Nanobody variants against a bacterial DUF1292 domain-containing protein

Target, a DUF1292 domain-containing protein or one domain of it: MEQSFVICIRNDDYPASLEKRKLYVKLHDPEAEKKNFIRVIDESGEDYLYPEEYFAGVELSDETRRAIMTDLAAQELRK

Starting nanobody: EVQVVESGGGLVQPGGSLRLSCAASGFILITPNHAMGWYRQAPGNQHERVAIILRGGTTLYPDSVKGRFTISRDNAKNTGYLQMNSLKSEDTAVYYCAAIDRRTNEDLYWGQGTQVTVSS

Here is the predicted structure of the unmutated complex.
Amino acid sequence: MEQSFVICIRNDDYPASLEKRKLYVKLHDPEAEKKNFIRVIDESGEDYLYPEEYFAGVELSDETRRAIMTDLAAQELRK
Amino acid sequence: EVQVVESGGGLVQPGGSLRLSCAASGFILITPNHAMGWYRQAPGNQHERVAIILRGGTTLYPDSVKGRFTISRDNAKNTGYLQMNSLKSEDTAVYYCAAIDRRTNEDLYWGQGTQVTVSS
Repeated sequence: MEQSFVICIRNDDYPASLEKRKLYVKLHDPEAEKKNFIRVIDESGEDYLYPEEYFAGVELSDETRRAIMTDLAAQELRK
Repeated sequence: EVQVVESGGGLVQPGGSLRLSCAASGFILITPNHAMGWYRQAPGNQHERVAIILRGGTTLYPDSVKGRFTISRDNAKNTGYLQMNSLKSEDTAVYYCAAIDRRTNEDLYWGQGTQVTVSS
């Protein structure tokens, strides 16, 4: 199961939910993408649709991807 | 039952203006998880999003209509609007209003559309 990541470049209307220049997990939702939305796990830990304009795509090495996933799992345990 | 009705379309000359309306019933446009948008479709093409308004009032437009189209809503009337100015022949299409629940990706509420024709 491969996780995709995006970087937040806008957070209008959602300053508590998204932090600009921060990396977020993008979930697979092709129906939303047809409407120019993407599904993202935001600062709440829940997934929501956001306008695609709020994010830019990123390419990560396998090492970097793995490190990020380990850190996200550790954050969930502290909740 | 949830219904969406678009109105305000018509025939207009290039450079003209139209104001479209989107009346919703059984659906509340003001919930925190809903965005409201306008889409258009010309024959043989896919839907193109031409405007979206988020709950907090932020609006987004593609470059093709930016500066010419303005989306707005009146939450007390559960009604959305699209003001279209400086219309061009390439704006000719059927225009649809959609309400989008940000938690789910349901194609909940397309109306039958309203035809906009820009021709001399």

The site combines target strand residues (Phe37, Arg39 and Tyr48 to Pro51), a loop carrying Asp12, Asp13 and Tyr14, and helical residues such as Lys35 and Glu53. The binder's CDR2 meets the loop aspartates, Phe37 and Pro51, its CDR3 lies against the strands, and its framework reaches target Lys35, Asn36 and Glu53.

All structures and binding effects here are computed, not measured. Numbering runs sequentially along each chain rather than by an antibody scheme. Each round edits the parent, the best binder so far, and edits carry forward only where stated.

1. Binder Asn105 rests against target Ala32 and Leu49, while binder Leu108 has no lasting contact. N105Y with L108F would impair recognition: true? Not true; predicted recognition improves, and this variant becomes the parent. Tyr105 only grazes target Arg39, but Phe108 meets target Lys35 and Phe37, and binder Leu54 gains target Tyr54. The Phe108 ring may fill a gap, though neither edit is tested alone.

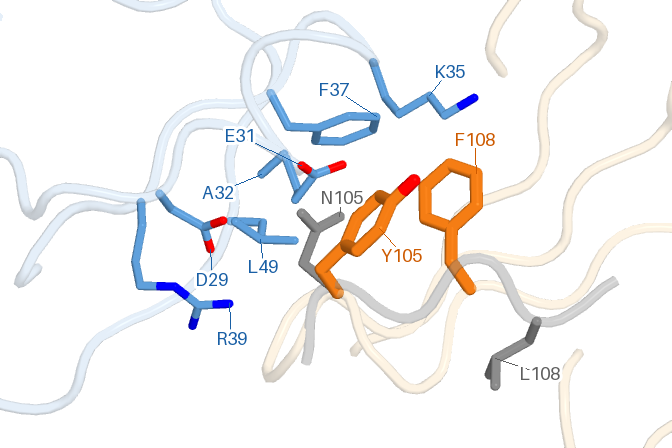
N105Y and L108F near target Ala32, Lys35, Phe37 and Arg39, with old side chains gray, new ones orange and target residues blue. Dashes in these pictures mark polar contacts in a single prediction; some don't hold up in repeat predictions, and the text doesn't count them.

2. Binder Thr58 touches target Asp12 and hydrogen-bonds to Asp13; binder Thr104 brushes target Arg39. Does T58N with T104L retain, exceed or fall short of the parent's binding? It is predicted to retain it. Asn58 hydrogen-bonds to both aspartates, and the Leu104 backbone to Arg39. One small polar residue apparently substitutes for another at 58.

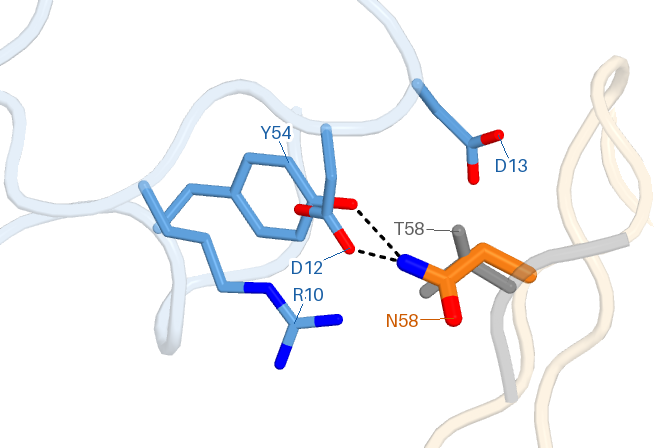
T58N beside target Asp12 and Asp13.

3. T58R changes the same threonine. R102F replaces an arginine that lies against target Tyr14, Tyr48, Leu49 and Tyr50 and hydrogen-bonds to the last two. Does this variant bind less well than the parent? Yes, less well in the prediction. No reliable bound arrangement emerges, so the cause is uncertain, though phenylalanine cannot supply arginine's side-chain hydrogen bonds.

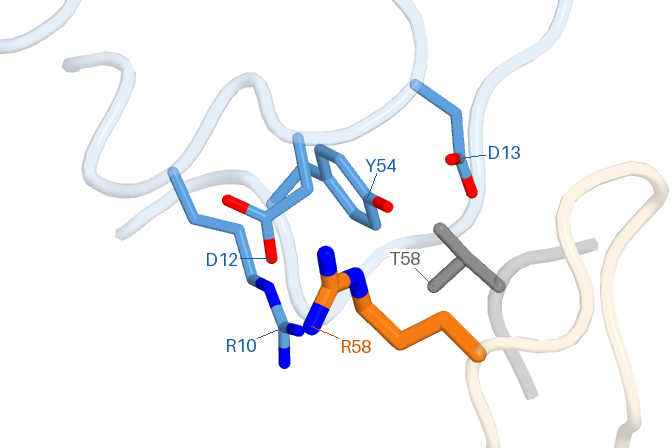
T58R with target Arg10, Asp12 and Asp13.

4. R102T shortens that arginine, and F108Y adds a hydroxyl to the ring touching target Lys35 and Phe37. Is binding unchanged? No, computed binding goes down. Thr102 keeps the backbone pairing with target Leu49 and touches Phe37, but loses the target tyrosines. Binder Tyr108 keeps only Lys35. Either loss could matter.

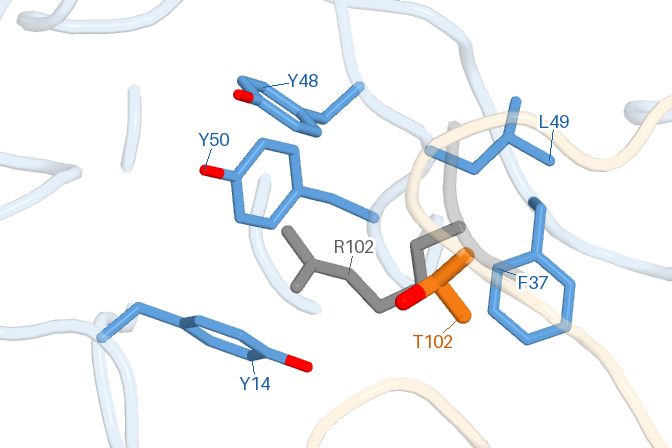
R102T among target Tyr14, Phe37, Tyr48, Leu49 and Tyr50.

5. R102K and F108L edit the same two contact residues. Can this variant out-bind the parent? No, it is predicted to fall short. Its placement is uncertain. Positive charge alone may not suffice at 102, but giving up Phe108 could also explain the result.

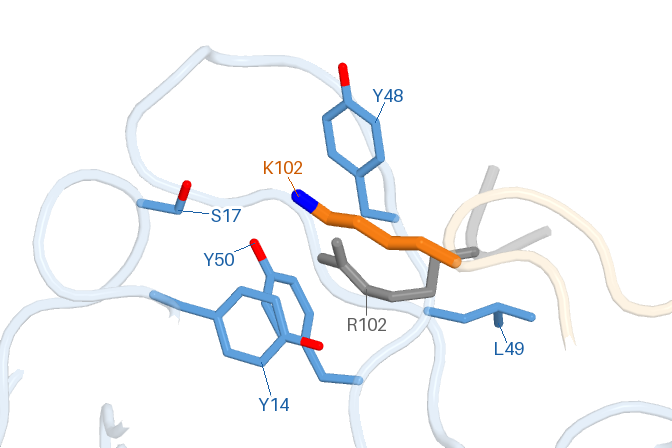
R102K near target Tyr14, Tyr48, Leu49 and Tyr50.

6. Would T58L alone, replacing the threonine bonded to target Asp13, disrupt binding? Yes, predicted binding is severely disrupted. No dependable complex is modelled. Leucine is larger and has no hydroxyl, so it probably suits this acidic loop poorly.

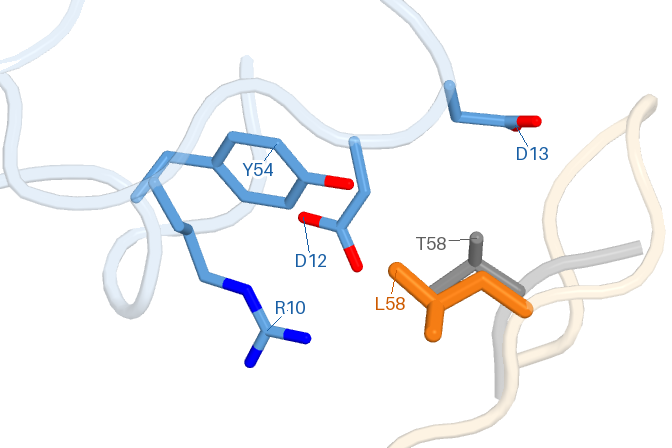
T58L beside target Asp12 and Asp13.

7. Binder Ile100 touches target Phe37, and binder Arg102 spans the target tyrosines. I100L with R102S would impair recognition: true? True, predicted recognition is impaired. Leu100 still meets Phe37, whereas Ser102 merely skims target Tyr14, making the lost arginine the likelier cause.

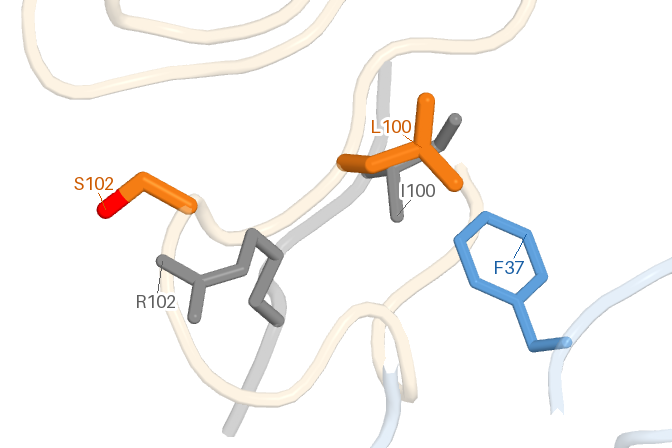
I100L and R102S with target Phe37, the old binder laid onto the new pose.

8. Binder Leu54 sits against target Pro51 and Tyr54; binder Asp101 grazes target Leu49. Does L54I with D101I retain, exceed or fall short of the parent's binding? It falls short in the prediction. Ile54 trades Pro51 for target Asp13 and Tyr14, Ile101 finds no lasting partner, and binder Arg103 loses target Tyr48. Branching nearer the backbone may fit poorly at 54, though the edits are not separated.

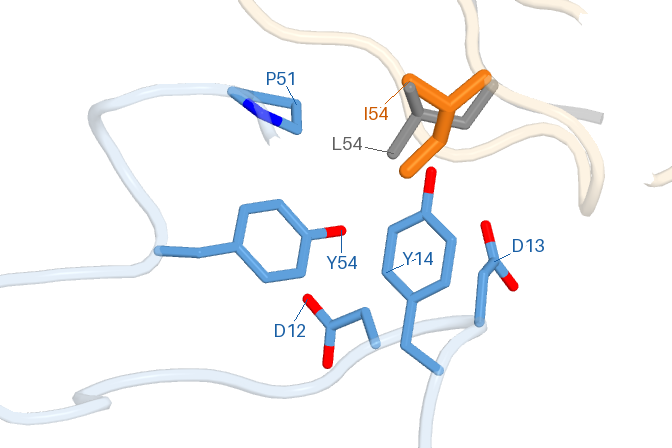
L54I among target Asp13, Tyr14, Pro51 and Tyr54.

9. Binder Gly56 hydrogen-bonds through its backbone to target Asp13. Does the G56H variant bind less well than the parent? No, it is modelled to bind about as well. Histidine keeps that bond, which needs no particular side chain, and leans on Asp13 without evident benefit.

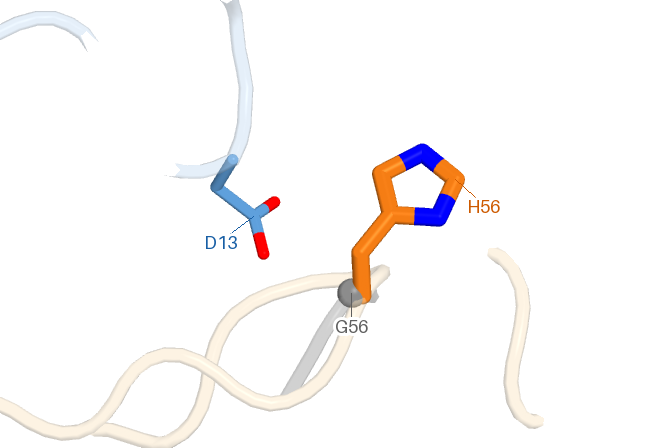
G56H beside target Asp13.

10. Binder Leu60 covers target Pro51 and Glu53, and binder Arg103 touches target Tyr48. Does L60D with R103K leave binding unchanged? No, predicted binding drops. Lys103 forms salt bridges with target Glu46 and Asp47, and Asp60 with target Arg10. However, Asp60 gives up leucine's packing and puts negative charge near Glu53, which probably outweighs those gains.

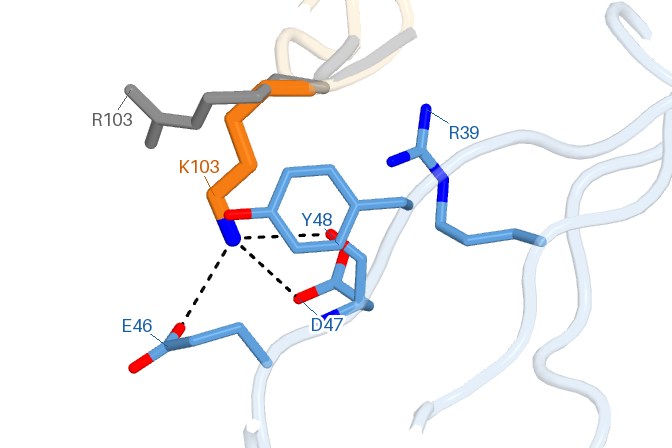
R103K with target Arg39, Glu46, Asp47 and Tyr48.

11. Binder Ile52 rests on target Phe37, while binder Arg55 scarcely reaches target Asp13. Can I52P with R55Q out-bind the parent? No, its computed binding falls short. The contacts cannot be assigned reliably. Proline lacks a backbone NH and may distort the strand entering CDR2.

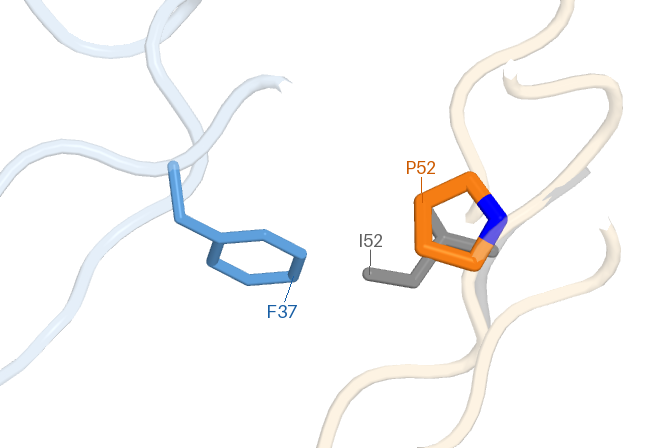
I52P beside target Phe37.

12. Binder Leu54 contacts target Pro51 and Tyr54; binder Asp107 has no consistent partner. Would L54Y with D107P disrupt binding? Yes, predicted binding falls sharply. No clear docking emerges. Tyrosine could crowd the site, proline could bend CDR3, or both.

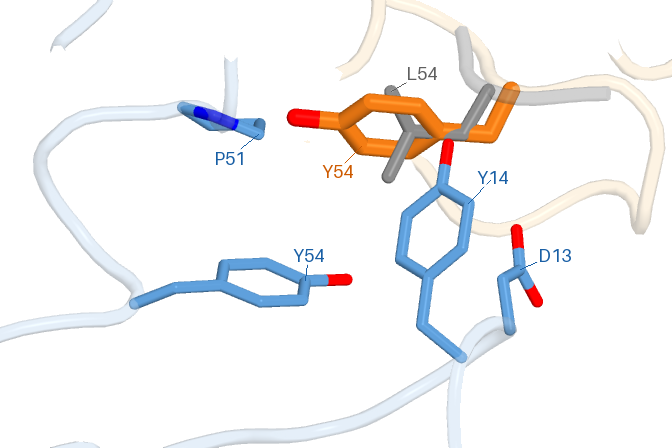
L54Y near target Tyr14, Pro51 and Tyr54, the variant laid onto the earlier design's pose.

13. Binder Arg55 only brushes target Asp13. R55S would impair recognition: true? Not true; predicted recognition improves greatly, and this variant becomes the parent. Ser55 makes equally little contact. Elsewhere, binder Asn33 gains target Tyr48, binder Tyr105 gains target Asp29, and binder Leu54 exchanges target Tyr54 for Tyr14. The local contacts do not explain the gain; perhaps a smaller side chain lets the loops settle better.

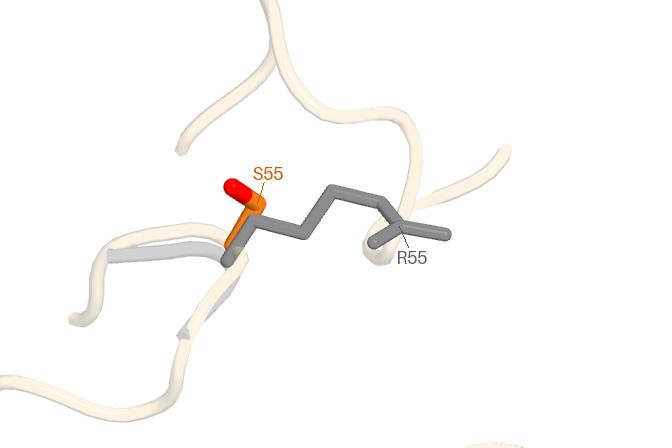
R55S, with no target residue close enough to be drawn.

14. Binder Leu54 now touches target Tyr14 and Pro51. Binder Asp107 forms a salt bridge with target Arg39, touches Leu49 and lies near the like-charged Asp29. Does L54I with D107I retain, exceed or fall short of the parent's binding? It is predicted to fall far short, with no trustworthy placement. Isoleucine at 54 is again suspect, as is removing the salt bridge.

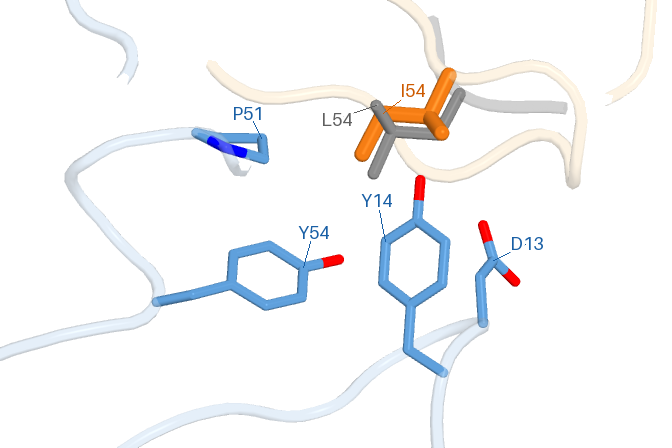
L54I with target Asp13, Tyr14, Pro51 and Tyr54.

15. L54Y replaces that same leucine, and G56I the glycine bonded to target Asp13. Does this variant bind less well than the parent? Yes, far less well by prediction. Its position on the target is unresolved. Both variants carrying Tyr54 fare badly, suggesting crowding, although isoleucine might also strain the turn at 56.

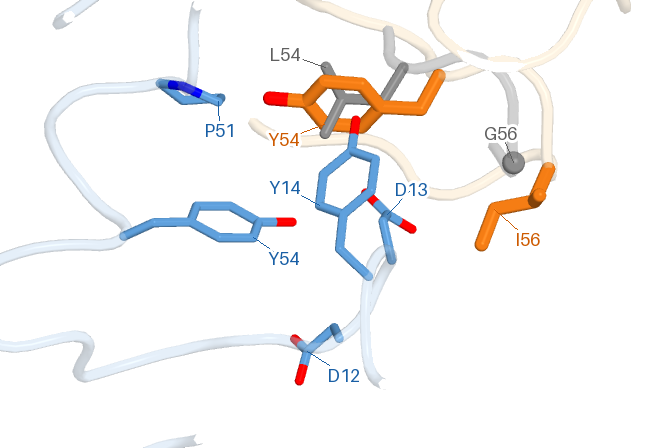
L54Y and G56I near target Asp13, Tyr14 and Pro51.

16. Binder Ile52 meets target Phe37, and binder Thr58 engages target Asp12 and Asp13. Does I52L with T58N leave binding unchanged? Yes, predicted binding is essentially unchanged. Leu52 keeps Phe37 and adds target Pro51, while Asn58 touches Asp13 without hydrogen bonds. Extra packing may offset the lost polar contacts.

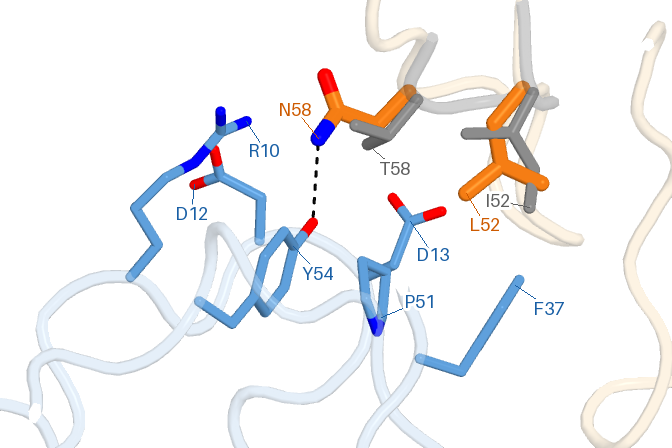
I52L and T58N with target Asp12, Asp13, Phe37 and Pro51.

17. Binder Thr104 now hydrogen-bonds through its backbone to target Arg39. Can the T104S variant out-bind the parent? No, the prediction is a tie. Serine keeps the bond, and binder Arg103 gains a salt bridge to target Glu46. As round 2 also suggests, the backbone seems to matter more than the side chain at 104.

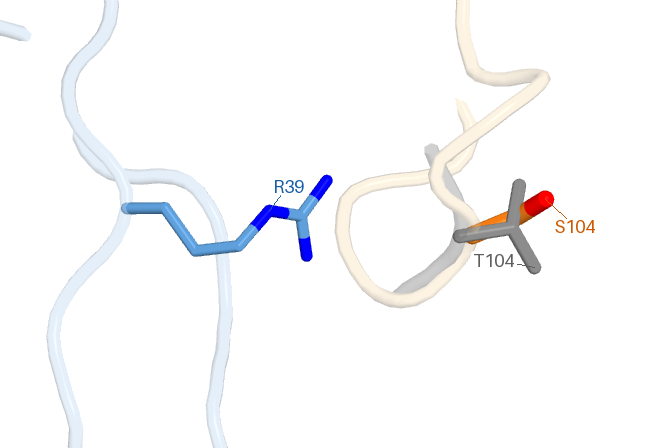
T104S beside target Arg39.

18. Binder Ile30, in CDR1, makes no sustained contact, while binder Tyr105 lies against target Asp29 and Arg39. Would I30T with Y105V disrupt binding? No, it enhances predicted binding, and this variant becomes the parent. Thr30 remains unengaged, Val105 only grazes Arg39, and binder Leu54 regains target Tyr54, while binder Thr58 and Arg103 lose backbone hydrogen bonds. These contacts do not explain the gain.

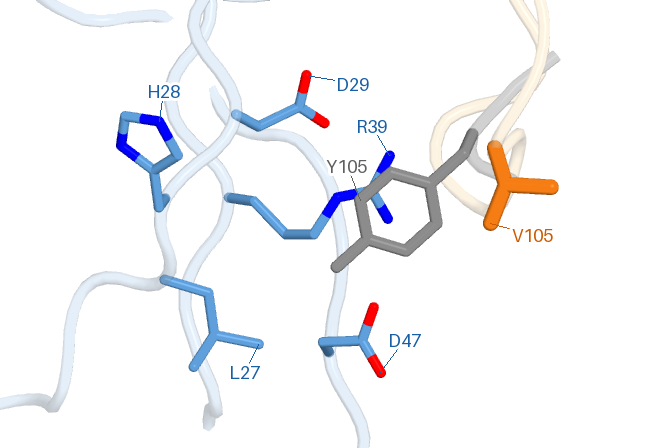
Y105V near target Asp29, Arg39 and Asp47.

19. Binder Arg102 still lies against target Tyr14 and Tyr48 to Tyr50, and binder Arg103 against target Tyr48. R102Y with R103Y would impair recognition: true? True, predicted recognition is greatly impaired. Tyr103 keeps Tyr48. Tyr102 hydrogen-bonds to Tyr14 but loses Tyr48, Tyr50 and the bonds to the target Leu49 backbone, which probably loosens CDR3 from the strand.

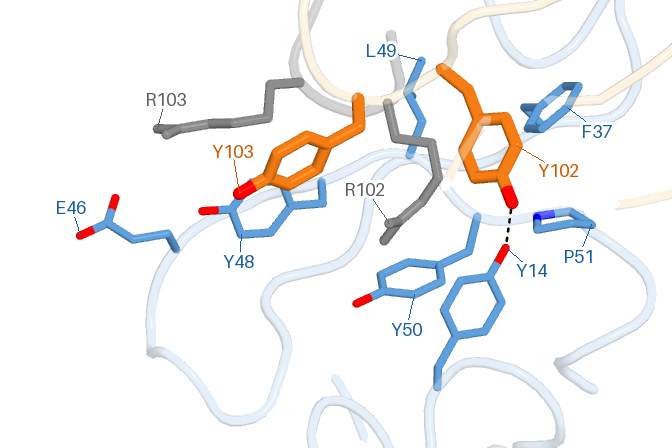
R102Y and R103Y among target Tyr14, Phe37, Tyr48, Leu49 and Tyr50.

The best design comes from round 18. It differs from the start by I30T, R55S, N105V and L108F, and is predicted to bind far better: EVQVVESGGGLVQPGGSLRLSCAASGFILTTPNHAMGWYRQAPGNQHERVAIILSGGTTLYPDSVKGRFTISRDNAKNTGYLQMNSLKSEDTAVYYCAAIDRRTVEDFYWGQGTQVTVSS

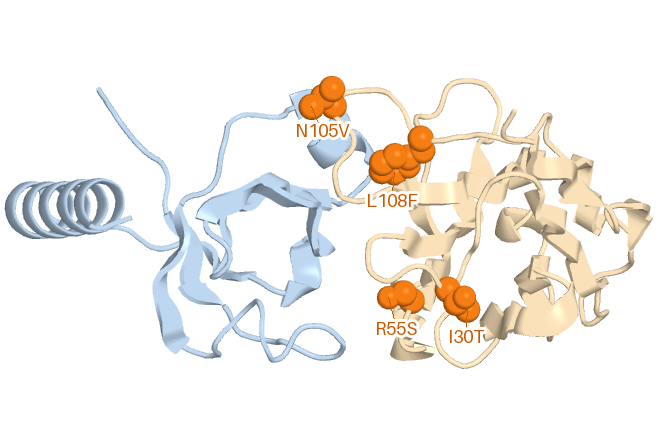
The final complex, with the target pale blue, the binder pale orange and side chains that differ from the start as orange spheres.

In CDR3, the predictions favor arginine at 102, long enough to lie among the target tyrosines while hydrogen-bonding to the target Leu49 backbone. Every variant replacing it fares worse, although each carries a second edit. They also favor hydrophobic cover over target Phe37 and Pro51, supplied by binder Ile52 (or leucine), Leu54, Leu60, Ile100 and Phe108. Framework Tyr39 and Arg49 hold target Lys35, Asn36 and Glu53, but are never varied.

Near the target's acidic loop, the predictions prefer small polar residues: threonine or asparagine at binder 58, and serine over arginine at 55, the clearest single gain. Binder positions 56 and 104 bond through the backbone and tolerate some change, and 105 needs no aromatic ring. The predictions disfavor leucine at 58 and, on the weaker evidence of paired edits, arginine at 58, isoleucine or tyrosine at 54, proline at 52, proline or isoleucine at 107, and negative charge at 60 beside target Glu53.